Engineer: The surface this nanobody covers is a helix, a neighbouring strand and the loop between them, on a DRBM domain-containing protein from Actinidia.

The target sequence is MASSKSRLYEICAAKHWHPPSFECCEDGPSHKKLYAFKVTIEVQLEGSTTILECHGAPKSKKKMAEQHATEGALWSVSAGSNYVG

The starting nanobody, our first template, is EVQLVESGGGLVQPGGSLRLSCAASRFSLRDYYTYWVRQAPGKGLEWVSEISRKGGPTKYPDSVKGRFTISRDNAKNTLYLQMNSLRPEDTAVYYCAAHDYDDDDDDEDKSKTYRGQGTLVTVSS

Backbone model:
Amino acid sequence: MASSKSRLYEICAAKHWHPPSFECCEDGPSHKKLYAFKVTIEVQLEGSTTILECHGAPKSKKKMAEQHATEGALWSVSAGSNYVG
Amino acid sequence: EVQLVESGGGLVQPGGSLRLSCAASRFSLRDYYTYWVRQAPGKGLEWVSEISRKGGPTKYPDSVKGRFTISRDNAKNTLYLQMNSLRPEDTAVYYCAAHDYDDDDDDEDKSKTYRGQGTLVTVSS
Repeated sequence: MASSKSRLYEICAAKHWHPPSFECCEDGPSHKKLYAFKVTIEVQLEGSTTILECHGAPKSKKKMAEQHATEGALWSVSAGSNYVG
Repeated sequence: EVQLVESGGGLVQPGGSLRLSCAASRFSLRDYYTYWVRQAPGKGLEWVSEISRKGGPTKYPDSVKGRFTISRDNAKNTLYLQMNSLRPEDTAVYYCAAHDYDDDDDDEDKSKTYRGQGTLVTVSS
């Protein structure tokens, strides 16, 4: 079963892009802590490099925050039919 | 057919305001976490607001906090984004979206995320 994260790694590999990077931020007191992820993709098209920084919504569970941001990253590279491979 | 349809985008001058609408058909928004994302030219998708199933609390990133307000009218099955004090960096295609998984549910094969086709907001003199 392929997760959103695995799908993103597969897309980057198929496109010969660097692997995606993931950064997590925490905020709030320990009993109300929220997590948010930034997912960064280096898109290489026709000899140029564009850095896509995707920011997901904060969530109470770290894994869900990662999934939300990862779905946004998948959206960015999939919805971008304007990205010529 | 389940659909989310955004409207209300357009050209606006810096400092101006727009109100985006997102009408849902064939499913009830009240059962979903509903949110707005945007994608500026050459940028990655950025979450800009979210409202929970219960209609609160609302969430905003620092880049729009104090300027954008999300709301949902469950009777009209419509999500809104009020955008005030618009800046050129707010130029983007704005999408509404909904997902039905809880914060602690990570099985995406069983969850659904619905997405609109987007509405363009251009902030320029």

Numbering runs sequentially along each chain, without an antibody scheme. How do the two meet?

Analyst: All structures and binding effects here are model predictions, so experiments might show something different. The binder's framework residues Leu45 and Trp47 form backbone hydrogen bonds with target His55 on the strand. Binder Val37, Leu45, Tyr95, Ala97 and Arg115 gather around target Trp75 on the helix, and Glu50 in CDR2 forms a salt bridge with target Lys59 in the loop.

Engineer: What does Tyr101Gly + Ser111Tyr do in CDR3?

Analyst: It is predicted to be tolerated, and the template stays. Binder position 101 loses its contact with target Met64, while the new Tyr111 lies against target Met64 and Gln67. The gain may offset the loss.

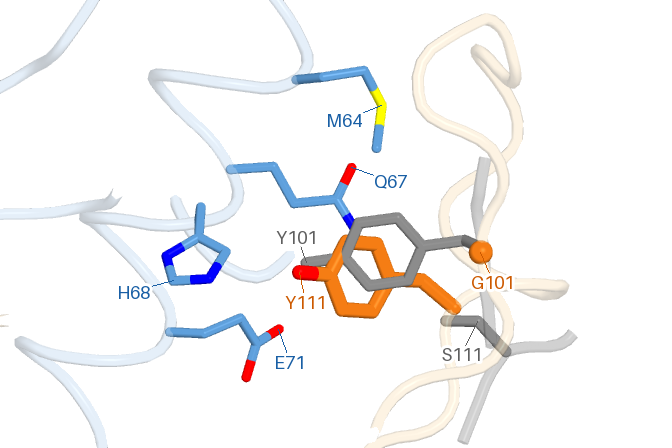
Tyr101Gly + Ser111Tyr, with old side chains in gray, new ones in orange, and target Met64, Gln67, His68 and Glu71 in blue. Dashes in these pictures mark polar contacts in a single prediction; some don't hold up in repeat predictions, and the text doesn't count them.

Engineer: And Ala97Ile + Tyr101Ala + Asp105Ile + Asp109Ile?

Analyst: Predicted affinity falls sharply. In the template, binder Ala97 touches target Trp75 and binder Tyr101 touches target Met64, but this design has no reliable bound arrangement to compare. Crowding near Trp75 is one possible cause.

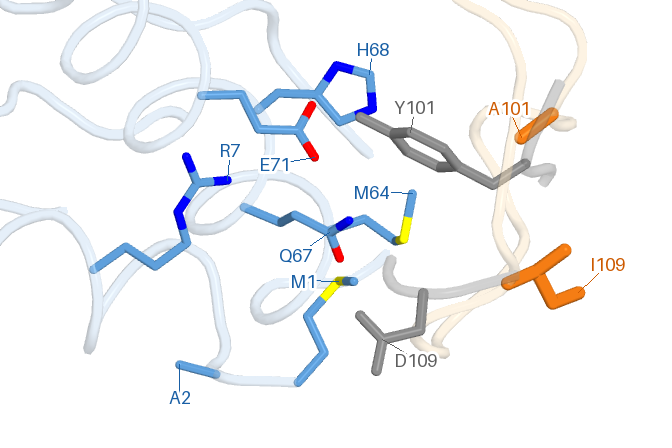
Tyr101Ala + Asp109Ile, with target residues including Met1, Arg7, Met64 and Gln67.

Engineer: What about Ala97Phe + Asp105Leu?

Analyst: That is predicted to be severely damaging, and again the binder cannot be placed with confidence. Its small Ala97 may leave little room beside target Trp75. However, both designs that enlarge it also make binder Asp105 hydrophobic, so neither position can be singled out.

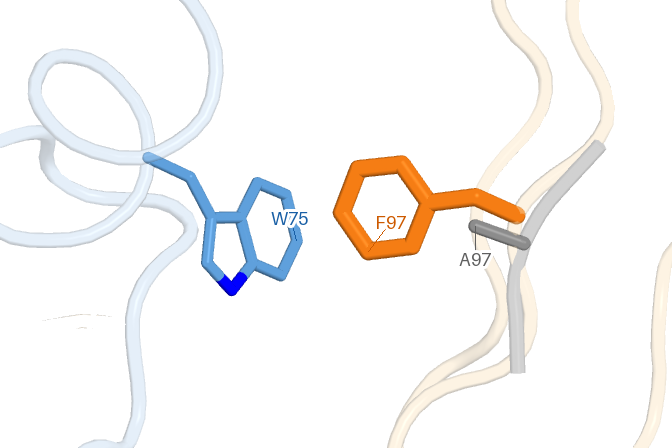
Ala97Phe beside target Trp75.

Engineer: How does His99Trp + Glu108Met fare?

Analyst: Predicted affinity holds level. The binder's tryptophan keeps the histidine's contact with target His68 and adds Met64 and Gln67. Binder position 108 leaves target Ser3 for that same pair. Extra contact alone evidently need not help.

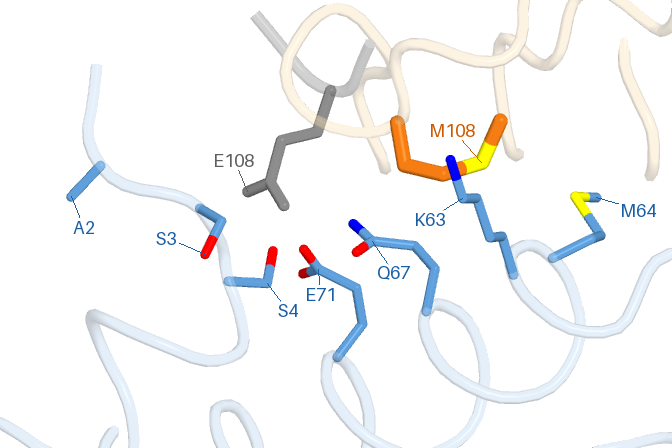
Glu108Met, with target residues including Ser3, Lys63, Met64 and Gln67.

Engineer: And Asp107Ile + Glu108Leu?

Analyst: The modelled interaction is about as strong as before. Binder position 108 gives up target Ser3, and neither hydrophobic side chain finds a lasting partner, which suggests that the Ser3 contact matters little.

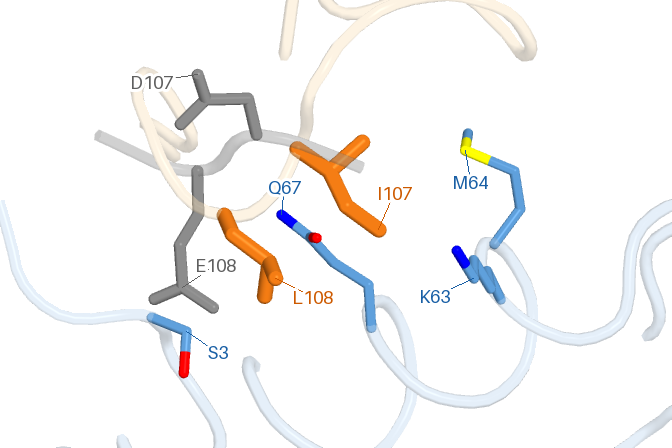
Asp107Ile + Glu108Leu with target Ser3, Lys63, Met64 and Gln67, the old binder overlaid on the new pose.

Engineer: What happens with Tyr33Asn + Ala97Gly, in CDR1 and CDR3?

Analyst: The pair is predicted to be tolerated. Binder position 97 no longer reaches target Trp75 and binder Tyr35 leaves target His68, while the binder's own Lys59 meets target Leu34. The alanine's methyl group seems dispensable here.

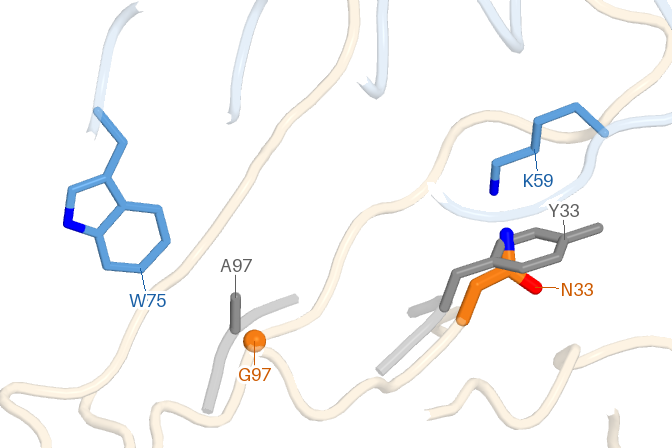
Tyr33Asn + Ala97Gly with target Lys59 and Trp75.

Engineer: Tyr101Lys + Asp109Gly?

Analyst: Predicted affinity is essentially unchanged. Binder position 101 loses target Met64, and position 109 loses only faint contacts near the target's N-terminus. Neither seems to contribute much in this template.

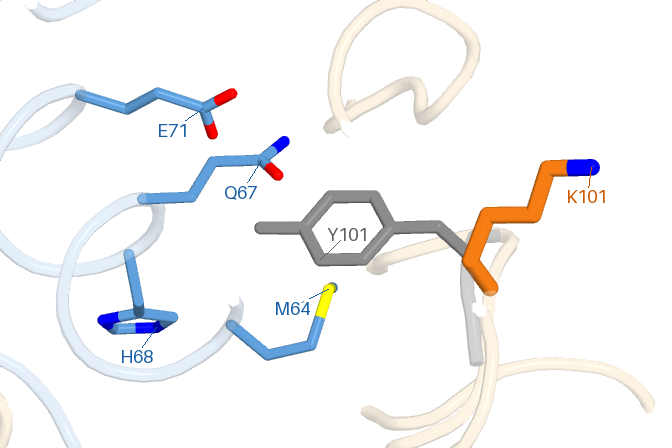
Tyr101Lys with target Met64, Gln67, His68 and Glu71.

Engineer: What of Arg30Gly + His99Tyr + Glu108Tyr + Asp109Glu?

Analyst: Together they are predicted to be neutral. Binder Tyr108 settles against target Lys63, Met64 and Gln67, and binder Glu109 takes over target Ser3. Those gains may be cancelled as binder position 99 leaves target His68 and binder Val37 and Ala97 leave target Trp75.

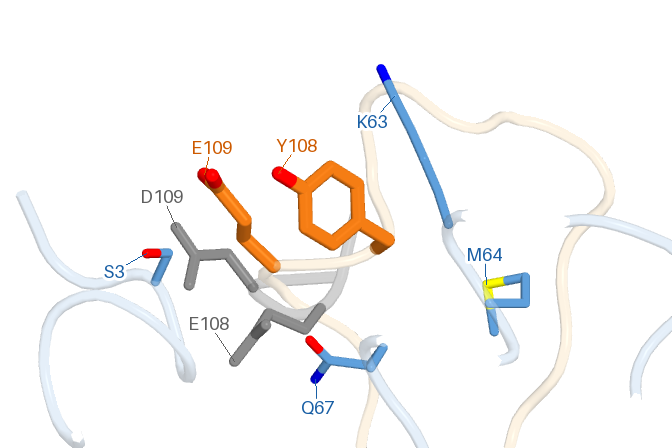
Glu108Tyr + Asp109Glu with target Ser3, Lys63, Met64 and Gln67, the old binder overlaid on the new pose.

Engineer: And Asp102Glu + Asp107His?

Analyst: The modelled interaction stays much the same, so the starting design remains the template. Neither CDR3 position holds on to the target before or after replacement.

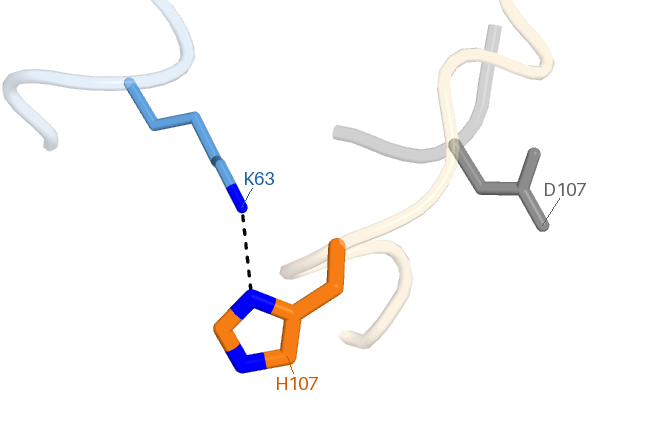
Asp107His with target Lys63, the old binder overlaid on the new pose.

Engineer: What does His99Tyr + Lys112Ile do?

Analyst: Predicted affinity rises, and this design becomes the template. Binder Tyr99 rests on target His68 as the histidine does, and position 112 has no stable contact either way. The differences appear elsewhere: binder Tyr35 gains contact with target Ala57 and a hydrogen bond to target Lys59, so the effect may be indirect. Binder Trp47 also bonds to the backbone of target Gly56, but that happens in several neutral designs too.

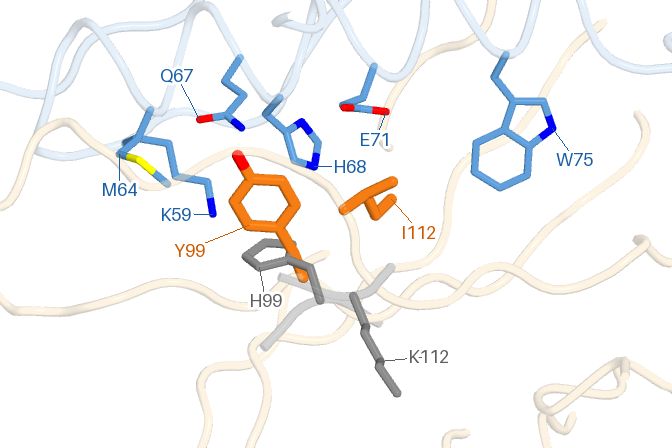
His99Tyr + Lys112Ile, with target residues including Lys59, His68, Glu71 and Trp75.

Engineer: From that template, what about Tyr99Gln + Lys110Thr + Ser111Arg + Ile112Gln?

Analyst: The modelled interaction gets weaker, and the template stays. Binder position 99 trades packing against target His68 for a hydrogen bond to target Glu71. Binder position 110 loses a backbone hydrogen bond with target Gln67, and binder Tyr35 loses target Ala57 and Lys59. New contacts, including binder Tyr33 with target His68, apparently do not compensate.

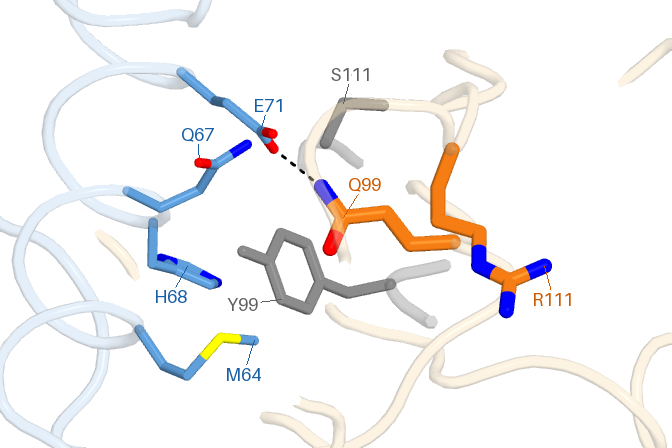
Tyr99Gln + Ser111Arg with target Met64, Gln67, His68 and Glu71.

Engineer: And Glu108Phe + Asp109Glu + Ser111Leu + Ile112Leu?

Analyst: This is predicted to be strongly advantageous, and all four replacements enter the template. A stretch of CDR3 that only grazes the helix in the previous template now lies along it. Binder Phe108 covers target Lys63, Met64 and Gln67, binder Leu111 sits against target Gln67, His68 and Glu71, and binder Leu112 reaches target Trp75.

Backbone hydrogen bonds link binder Glu109 to target Gln67 and both leucines to target Glu71, while binder Asp106 gains a salt bridge with target Lys61. Long polar side chains have nonpolar stems, so the hydrophobic replacements plausibly bury these and hold the backbone in place for bonding. No single replacement can take the credit.

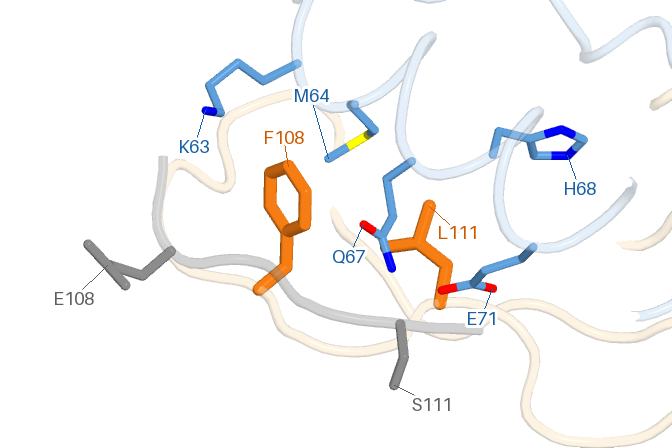
Glu108Phe + Ser111Leu with target Lys63, Met64, Gln67, His68 and Glu71.

Engineer: How does this template take Asp102Tyr + Leu112His?

Analyst: Predicted affinity falls steeply. Binder His112 keeps neither the leucine's contact with target Trp75 nor its backbone bond to target Glu71, and Tyr102 finds no partner. The binder shifts, and its Tyr35 leaves the target loop. The more polar histidine may be a poor anchor beside tryptophan.

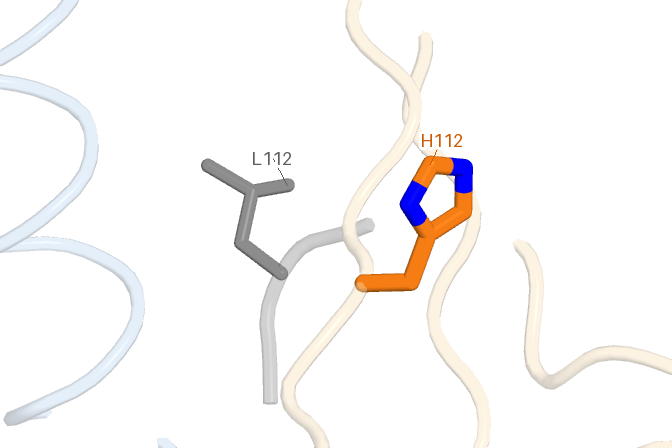
Leu112His, with the old binder overlaid on the new pose and no target residue near enough to draw.

Engineer: What about Glu50Asp + Glu109Ala?

Analyst: The modelled interaction gets much weaker. Binder Asp50 keeps the charge but loses the salt bridge with target Lys59, probably because it is one carbon shorter. The backbone bonds from binder position 109 to target Gln67 and from binder Leu111 to target Glu71 also go, so either replacement could be responsible.

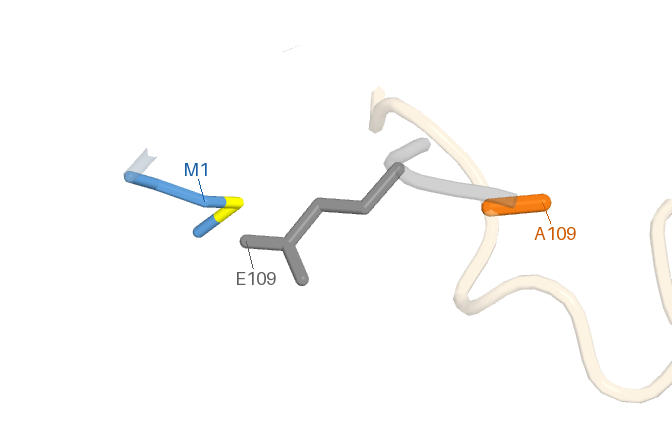
Glu109Ala with target Met1.

Engineer: Asp105Pro + Leu112Asn?

Analyst: That pair is predicted to be highly damaging. Binder position 112 loses target Glu71 and Trp75, and the binder again shifts. This fits a need for a hydrophobic side chain there, although proline at 105, which hardly meets the target, could also distort CDR3.

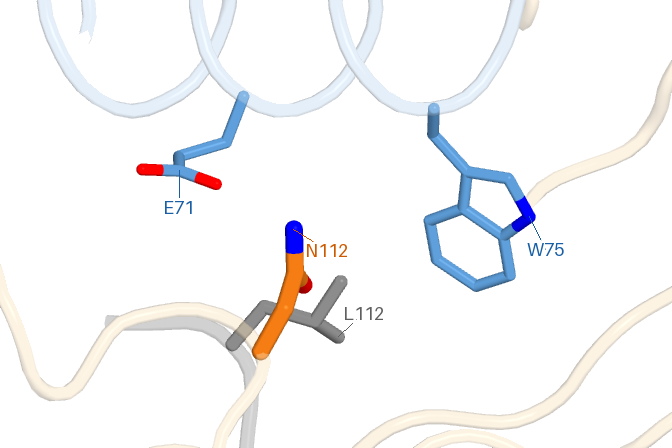
Leu112Asn with target Glu71 and Trp75.

Engineer: And Asp103Ser + Asp106Pro?

Analyst: Predicted affinity falls a long way. Binder position 106 loses its salt bridge with target Lys61, position 103 loses its light touch on the same loop, and binder Leu111 stops packing against target Glu71. Removing two acids near a lysine-rich surface may cost attraction, and proline may also bend the binder's loop.

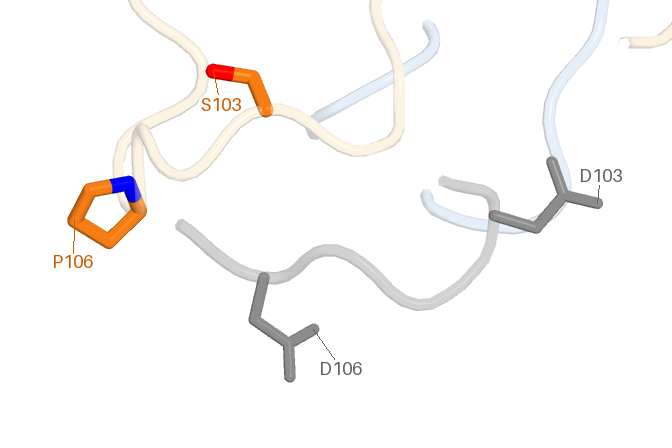
Asp103Ser + Asp106Pro, with the old binder overlaid on the new pose and no target residue near enough to draw.

Engineer: What does Pro57Lys + Tyr101Gly + Phe108Tyr + Leu112Pro do?

Analyst: The modelled interaction becomes far weaker. In the template, binder Tyr101 hydrogen-bonds to target Lys59 and leans on target Met64, and glycine does neither. Binder Tyr108 retains only target Met64, Pro112 loses target Glu71 and Trp75, and the binder moves. Proline has no backbone NH to donate, which could explain the lost bond. Binder position 57 stays out of contact.

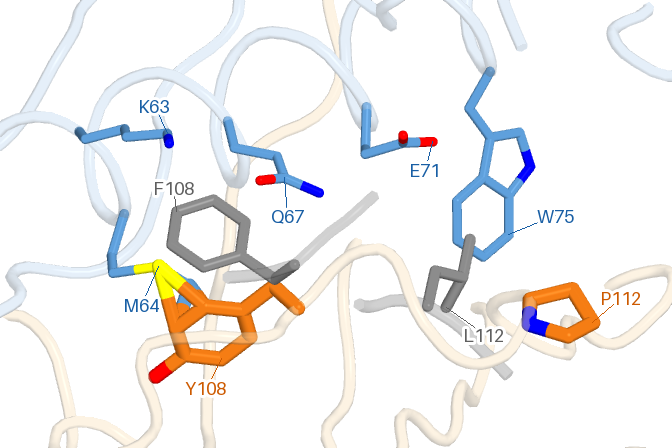
Phe108Tyr + Leu112Pro with target Lys63, Met64, Gln67, Glu71 and Trp75.

Engineer: Which design comes out best overall?

Analyst: The one carrying His99Tyr + Glu108Phe + Asp109Glu + Ser111Leu + Lys112Leu relative to the start. Its predicted affinity is far higher, and its interface is modelled with confidence.

Its sequence is EVQLVESGGGLVQPGGSLRLSCAASRFSLRDYYTYWVRQAPGKGLEWVSEISRKGGPTKYPDSVKGRFTISRDNAKNTLYLQMNSLRPEDTAVYYCAAYDYDDDDDDFEKLLTYRGQGTLVTVSS

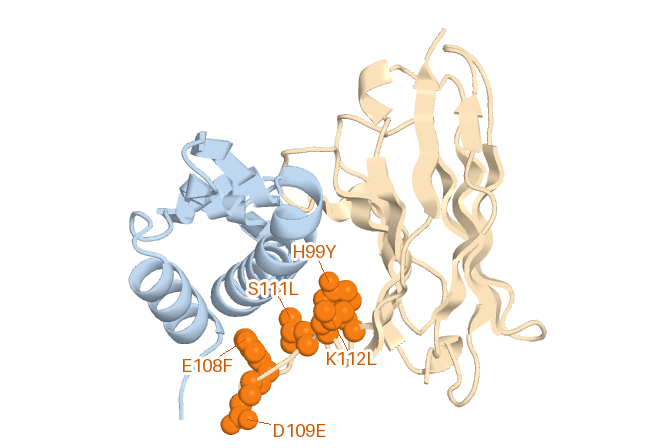
The whole final complex, with the target in pale blue, the binder in pale orange, and side chains that differ from the start as orange spheres.

Engineer: So what does this target want from a binder?

Analyst: The predictions favor a binder that holds strand, loop and helix together. Binder Leu45 and Trp47, never varied here, pair with the strand at target His55. At the loop, they favor acids that reach the lysines, with binder Glu50 for target Lys59 and binder Asp106 for target Lys61, supported by hydrogen bonds from binder Tyr35 and Tyr101.

Along the helix, they favor aromatic side chains at binder positions 99 and 108 and leucines at 111 and 112, covering the target from Lys63 to Trp75 while the backbone bonds to target Gln67 and Glu71. They disfavor designs with bulk at binder 97 plus a hydrophobic residue at 105, a shorter acid at 50, proline at 106, or a polar residue or proline in place of Leu112. Each of these preferences is inferred from replacements made in combination. Hydrophobic side chains that find no partner, as at binder 107 and 108 in one early design, bring no predicted gain.